Substitutions in an antibody Fv against thioredoxin

The starting design is an antibody Fv, a pair of heavy and light variable domains, modelled against a thioredoxin from Actinomycetota. Every structure and binding outcome here comes from computation, and none has been measured.

Target: MIELDAGTFEAAISDGPLLVDFWAPWCRPCKALEPILAELEATVPVAKLNVDDHPGLAARFDVLSIPTVTLFANGEPVSSLLGIRPKAHFTDWLTEVLPAAQVDADS

Starting design: VH: QVQLVQSGAEVKKPGASVKVSCKASGYTFTKLLAHWVRQAPGQGLEWMGEIRPKDSVTNYNEKFNTRVTMTRDTSTSTVYMELSSLRSEDTAVYYCVLLRTDESEDLDDYWGQGTTVTVSS VL: DIQLTQSPSFLSASVGDRVTITCSASTSINAIEWYQQKPGKAPKLLIYTTSYLLSGVPSRFSGSGSGTEFTLTISSLQPEDFATYYCHQLQLHSSTFGQGTKLEIK

Predicted complex (target, then binder):
């Protein structure tokens, strides 16, 4: 799972769909979510952003609590899922939002 | 492991200020996150705010935002909480709470022994 | 602000009893933590992320819940479990404690 920073973030979200995990090392639910996100990498690319080191990026995308998992496509946030959830909730969510995220922006 | 010692008890008059210290040891100070929590006699726990020793970034509970200042000194591995314009309802035990911010498996938090602040006229 | 309300505020029980403490949030929240505080001591974290026991916490403690309703259960109360229990939520740069539940041993 790739760690993003201010220098790599824009390029990472600019193309096809990417899940970004907004997290911090002190966040206990964030740690519990890692194995679930590792399994989701088979379906969609997953990256993570440390909000303690990058508060400006967290604020830009209205991250008010962590963990927050945001699906990005074509430089834009498509949808977010807040907090730790069972894997089934993430897969159901992706079933709903991933098709739309794979369509060009002018659709 | 992370260890910490807070400064001793304080007695203050209304309108004064108090500055409580929390000295950390047993871990890299800049890889900690510090919170301050207080508890009035017979009452529950109240979060006051946080400071990141790495870069002094602070976030305060809005209730205290105009009266609280949190600082740190990396050379002594110490965080401070200063509360100004003290009132009788500020009488409480003040706790320093430290968390690790590295990617360790340690998910516990570390509470100081508490500092009793008494505000009396 | 998120408010956490615990029920009951006081609970008296015997050694060996099953005890349940409830925490209600003013709005839906993702996860909750539980702390134990004994008289004259700082609080100690027991449960994080609603249901995960911190290392060294006895297995008689368990947590559950979602949305606005969360519970702490002690399956067989021991004498050392006499304490005040707090639910707690932590958001990015914000934290709230419940008012506490004092558990007394009969």

Numbering runs sequentially along each chain, without antibody-specific conventions. Binder residues are marked heavy or light, and all others belong to the target.

The Fv sits over an exposed loop and the helix that follows it. Heavy Leu33 and Leu99 and light Leu90 and Leu92 gather around target Trp26, while heavy Asp109 and light Glu33 form salt bridges with Arg28. To one side, heavy CDR-H2 meets Asp52 and Asp53; to the other, the light chain reaches Ile84. Each mutant is compared with the reference, the best design so far, which is initially this one.

1. Problem: Heavy Asp109, in CDR-H3, pairs with target Arg28, and light Tyr48, in the framework, lies against the same arginine. Would heavy D109L/light Y48H likely compromise the binder's hold? Solution: Yes, the predicted hold is far weaker, and both substitutions are dropped. The mutant cannot be placed reliably on the target. Removing a countercharge while shrinking an aromatic neighbour probably leaves Arg28 poorly accommodated, though the two effects cannot be separated.

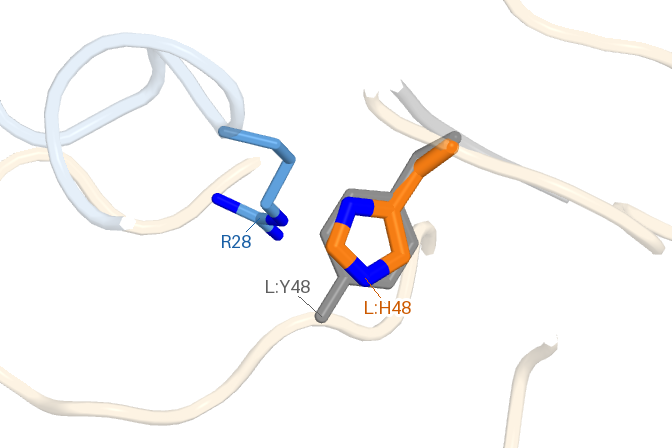
Light Y48H beside target Arg28, with the old side chain gray, the new one orange and target residues blue. In every panel, a dashed line is a polar contact in that particular model; a bond that most other predictions lack is treated as absent in the text.

2. Problem: Light Asn30, in CDR-L1, touches target Gly83 and Ile84 and hydrogen-bonds to the Ile84 backbone. Imagine a mutant differing only by light N30Y. How would its affinity compare? Solution: Predicted affinity is higher, and this becomes the reference. The tyrosine gives up that hydrogen bond and rests on Leu82 and Gly83, where a broad ring plausibly covers more surface. Elsewhere, heavy Arg52 gains a salt bridge with target Asp52, and light Ala31 meets Pro29.

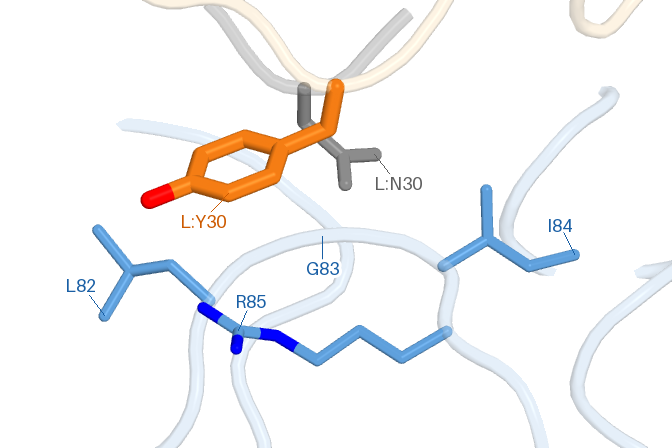
Light N30Y with target Leu82, Gly83, Ile84 and Arg85.

3. Problem: Light Ala31, in CDR-L1, sits against Pro29 of the target helix. How does light A31W affect the thermodynamic favourability of binding? Solution: It is predicted to go down, so alanine stays. Tryptophan touches Pro29 without finding new partners, and heavy Arg52 loses its salt bridge with target Asp52. The bulky ring may nudge the whole Fv out of position.

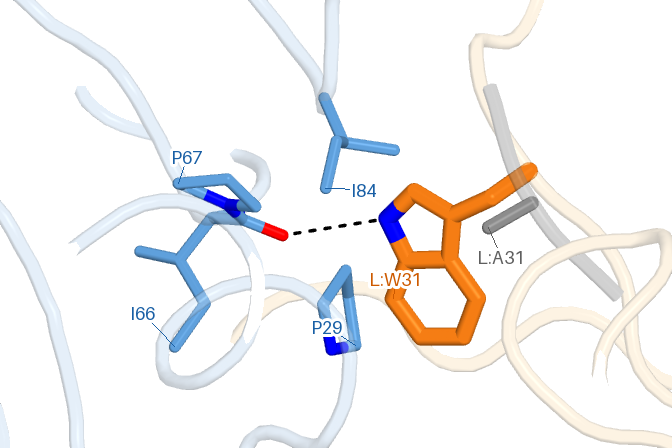
Light A31W with target Pro29, Ile66, Pro67 and Ile84.

4. Problem: Light Thr49, in CDR-L2, contacts target Pro29 and Ile84. Does light T49I improve complementarity? Solution: No, predicted binding worsens, and the reference stands. Isoleucine meets Arg28 and Pro29 but leaves Ile84. Light Leu92 picks up Val63, while the heavy Arg52 salt bridge and the contact of light Ala31 with Pro29 disappear. The longer side chain seems to shift the fit.

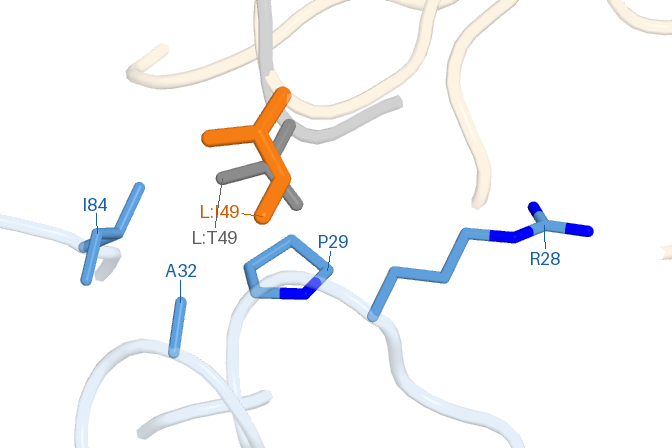
Light T49I with target Arg28, Pro29, Ala32 and Ile84.

5. Problem: Heavy Asp102, in CDR-H3, only grazes target Pro25 and Lys31. How would heavy D102E change engagement? Solution: Modelled engagement is about the same, and the mutant is not kept. Glutamate brushes Pro25 alone, and heavy Glu103 comes near the like-charged Glu34. Lengthening an acid at the fringe of the interface probably matters little.

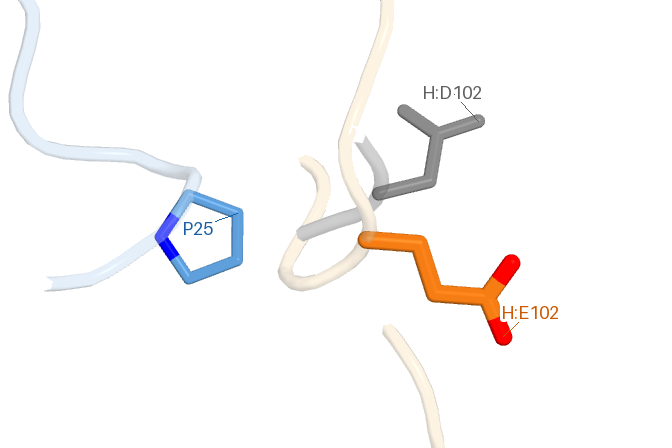
Heavy D102E beside target Pro25.

6. Problem: Light Tyr52, in CDR-L2, rests on Ala32 of the target helix. Does light Y52F strengthen or weaken the complex? Solution: It is predicted to do neither, so tyrosine remains. Phenylalanine makes the same contact, suggesting that the hydroxyl adds little against the alanine's nonpolar methyl group.

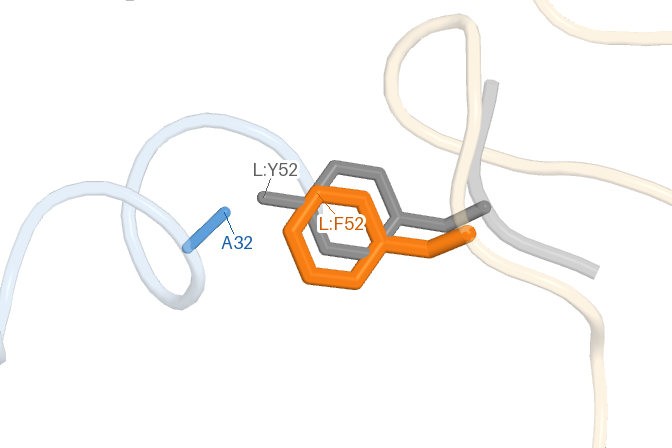
Light Y52F beside target Ala32.

7. Problem: Heavy Ser104, in CDR-H3, has a backbone hydrogen bond with target Lys31, and light Thr49 touches Pro29 and Ile84. Would heavy S104G/light T49M likely loosen the binder's hold? Solution: Yes, the predicted loss is large, and neither substitution is kept. No dependable bound arrangement emerges. Glycine may make the loop too flexible, or methionine may be too long for its space, but this pair cannot tell us which.

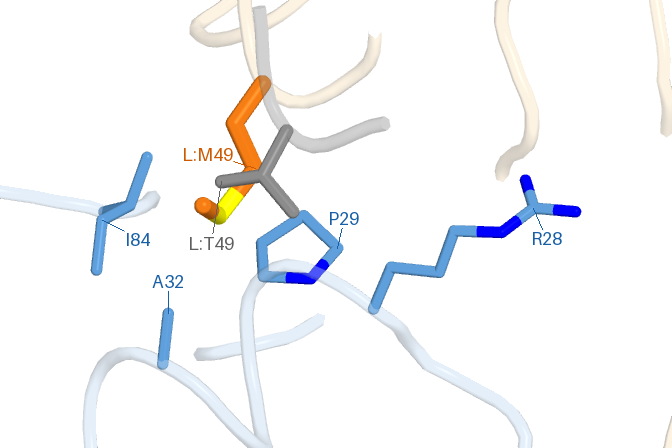
Light T49M with target Arg28, Pro29, Ala32 and Ile84.

8. Problem: Heavy Asp109 forms a salt bridge with target Arg28. If a mutant differs only by heavy D109E, how does its affinity compare? Solution: Predicted affinity is far lower, and aspartate stays. The salt bridge survives, but heavy Ser104 loses its backbone hydrogen bond with Lys31. Fitting in an extra methylene may displace CDR-H3, although the contacts hardly explain so large a drop.

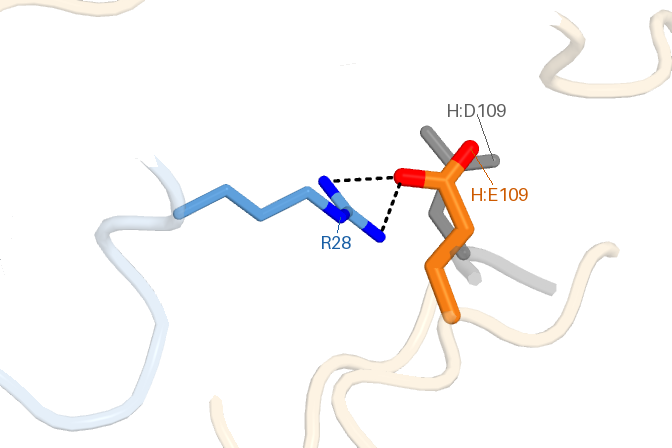
Heavy D109E beside target Arg28.

9. Problem: Heavy Asp102 skims target Pro25 and Lys31, while light Thr49 lies against Pro29 and Ile84. How does heavy D102E/light T49V affect the favourability of binding? Solution: Computed favourability goes up, and both substitutions enter the reference. Heavy Glu102 just reaches Pro25, whereas light Val49 nestles among Arg28, Pro29, Ala32 and Ile84. The heavy Ser104 hydrogen bond is lost, and light Ala31 eases away from Pro29. Since heavy D102E alone made little difference, valine probably supplies the gain. It replaces threonine's hydroxyl with a methyl, suiting a largely nonpolar patch without isoleucine's added length.

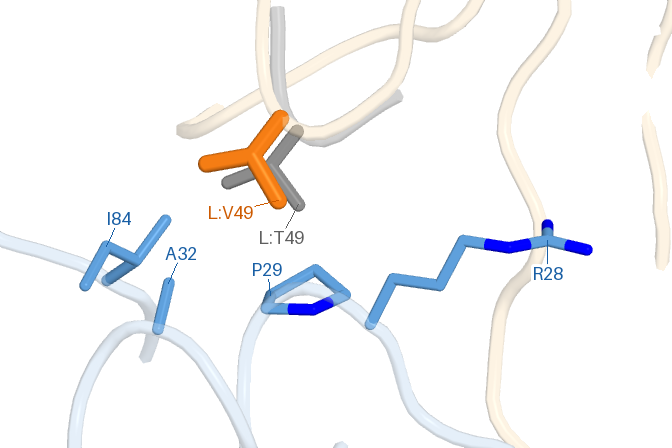
Light T49V with target Arg28, Pro29, Ala32 and Ile84.

10. Problem: Heavy Leu99, in CDR-H3, presses against target Trp26. Does heavy L99I improve complementarity? Solution: No, modelled binding worsens, and leucine is retained. Isoleucine still touches Trp26, so the contacts offer no clear explanation. Branching nearer the backbone may fit the flat indole ring less well.

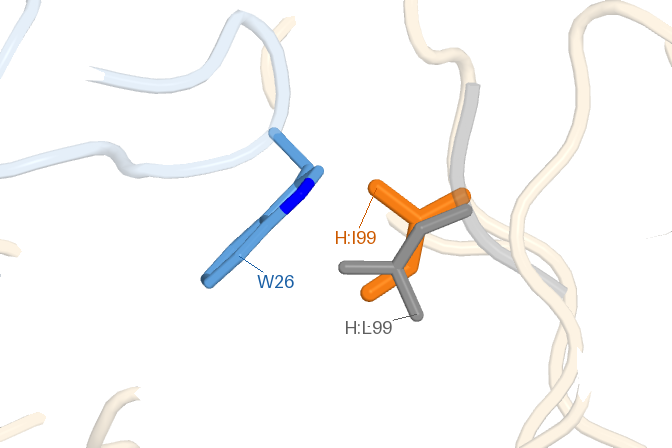
Heavy L99I beside target Trp26.

11. Problem: Light Leu92, in CDR-L3, contacts target Trp26, Leu64 and Ile66. How would light L92S change engagement? Solution: Predicted engagement is far weaker, and the reference stands. Serine scarcely reaches Trp26 and Leu64, and light Tyr30 loses the hydrogen bond and packing it has with Arg85 in the reference. New contacts from heavy Arg52 to Asp53, heavy Arg100 to Lys31 and heavy Thr101 to Pro25 do not compensate. A small polar residue probably leaves this hydrophobic patch unfilled.

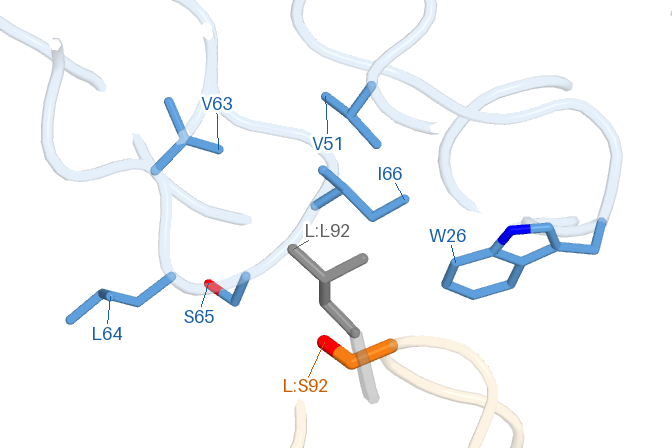
Light L92S with target Trp26, Val51, Val63, Leu64, Ser65 and Ile66.

12. Problem: Light Ala31 now makes only glancing contact with target Pro29 and Ile84. Does light A31P strengthen or weaken the complex? Solution: It greatly weakens the modelled complex and is discarded. Proline sits against Pro29, but neighbouring light Tyr30 loses its contacts with Leu82 and Gly83 and its hydrogen bond to Arg85. Proline's constrained backbone likely reshapes CDR-L1 and pulls the tyrosine away.

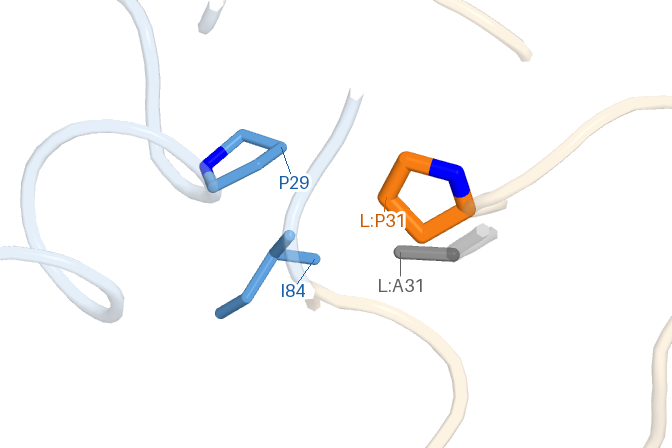
Light A31P with target Pro29 and Ile84.

13. Problem: Heavy Asp109 still pairs with target Arg28. Would heavy D109Q likely compromise the binder's hold? Solution: Yes, the predicted hold weakens, so aspartate stays. Neutral glutamine makes only faint contact with Arg28, and light Glu33 stops packing against that arginine, though heavy Ser104 regains its bond with Lys31. Glutamate keeps the charge yet suffers a larger loss, so aspartate's short reach probably matters as well as its charge.

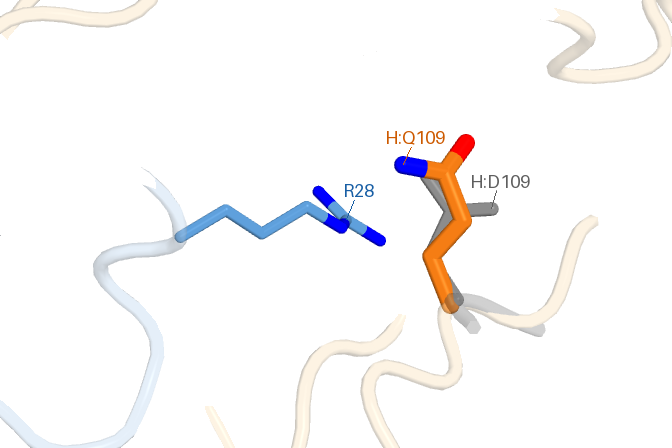
Heavy D109Q beside target Arg28.

14. Problem: Heavy Arg52, in CDR-H2, lies along target Asp52, forming a salt bridge with its side chain and a hydrogen bond to its backbone. How would affinity compare in a mutant differing only by heavy R52D? Solution: Predicted affinity is far lower, and arginine is retained. The mutant's position on the target is uncertain. Reversing the charge presumably turns attraction into repulsion at the acidic loop carrying Asp52 and Asp53.

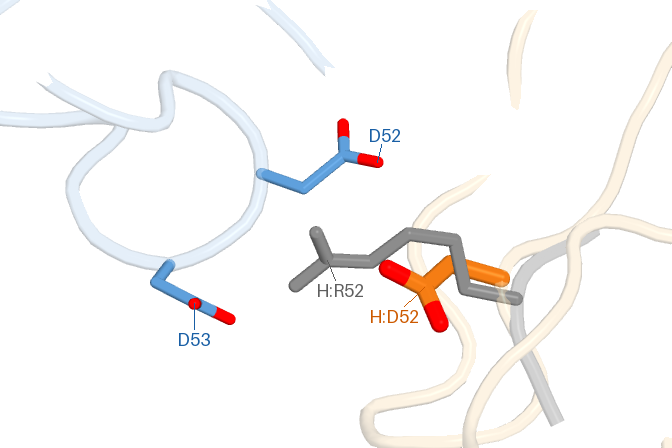
Heavy R52D laid onto the earlier design's pose, with target Asp52 and Asp53.

15. Problem: Light Leu92 bridges target Trp26, Leu64 and Ile66. How does light L92I affect the favourability of binding? Solution: It goes down in the prediction, so leucine remains. Isoleucine lies along Val63, Leu64, Ser65 and Ile66 but lets go of Trp26. Together with the serine mutant, this suggests that the position needs a hydrophobic side chain shaped to reach the tryptophan.

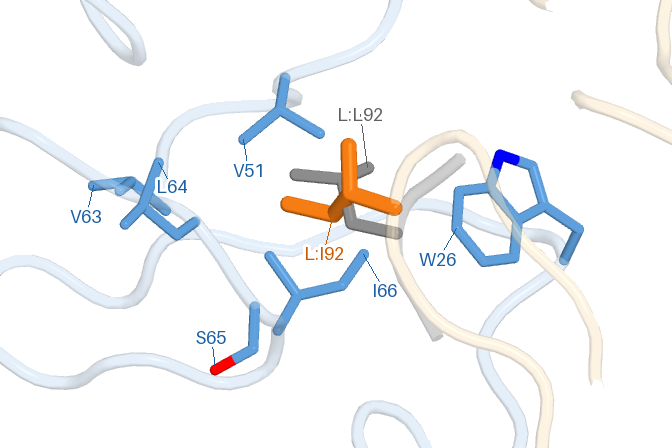
Light L92I with target Trp26, Val51, Val63, Leu64, Ser65 and Ile66.

16. Problem: Light Ala31 lightly brushes target Pro29 and Ile84. Does light A31D improve complementarity? Solution: Yes, predicted binding improves, and this becomes the reference. Aspartate sits more closely against both residues. It may fill the gap without tryptophan's bulk or proline's backbone constraint. No new salt bridge appears, so the role of its charge is unclear.

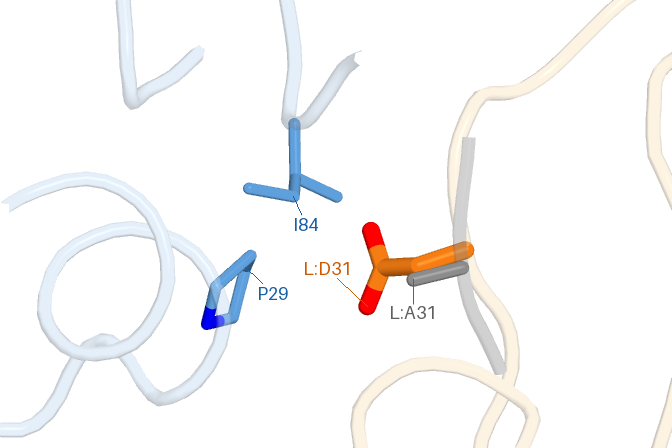
Light A31D with target Pro29 and Ile84.

17. Problem: Heavy Glu102 just skims target Pro25. How would heavy E102D, which restores the starting residue, change engagement? Solution: Predicted engagement is roughly unchanged, and the reference keeps glutamate. Aspartate grazes Pro25 and Lys31, heavy Glu103 approaches the like-charged Glu3, and light Tyr30 no longer lies against Arg85. Either acid seems acceptable here, which supports crediting light Val49 for the gain in mutant 9.

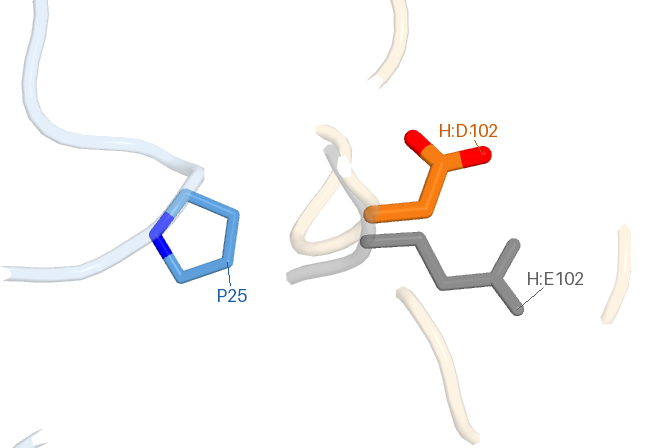
Heavy E102D beside target Pro25.

The best design overall is mutant 16, carrying heavy D102E and light N30Y/A31D/T49V. It is predicted to bind far better than the starting design, and its interface is modelled with confidence.

Final design: VH: QVQLVQSGAEVKKPGASVKVSCKASGYTFTKLLAHWVRQAPGQGLEWMGEIRPKDSVTNYNEKFNTRVTMTRDTSTSTVYMELSSLRSEDTAVYYCVLLRTEESEDLDDYWGQGTTVTVSS VL: DIQLTQSPSFLSASVGDRVTITCSASTSIYDIEWYQQKPGKAPKLLIYVTSYLLSGVPSRFSGSGSGTEFTLTISSLQPEDFATYYCHQLQLHSSTFGQGTKLEIK

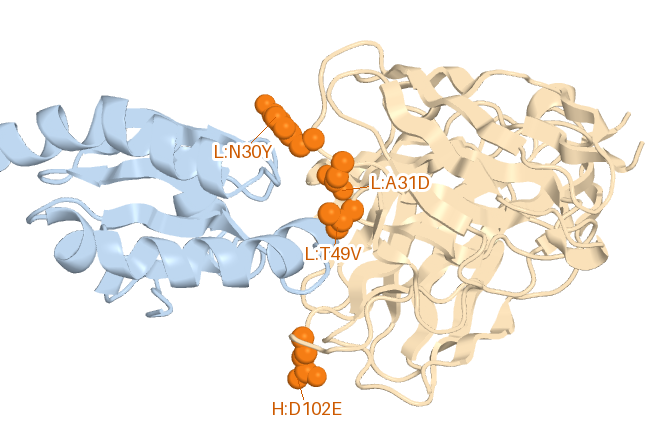
The whole final complex, with the target pale blue, the binder pale orange and the side chains that differ from the start as orange spheres.

For this target, the predictions favor a binder built around Trp26 and Arg28. Trp26 is surrounded by heavy Leu33 and Leu99 and light Leu90 and Leu92, with leucine preferred to isoleucine at heavy 99 and light 92. Arg28 suits a short acid at heavy 109, supported by light Glu33 and by packing from heavy Leu107 and light Leu45 and Tyr48. The acidic Asp52 and Asp53 call for positive partners, here heavy Arg52 and Lys54. Heavy Glu103 pairs with Lys31 and Lys48 in the final model, though its contribution is untested.

The predicted gains lie along Pro29, Ala32 and the stretch from Leu82 to Arg85. These favor tyrosine at light 30, compact aspartate at light 31 and small, nonpolar valine at light 49. Either acid serves at heavy 102, as does tyrosine or phenylalanine at light 52. The predictions argue against tryptophan or proline at light 31, side chains longer than valine at light 49, a small polar residue at light 92, a longer or neutral residue at heavy 109, and a negative charge at heavy 52.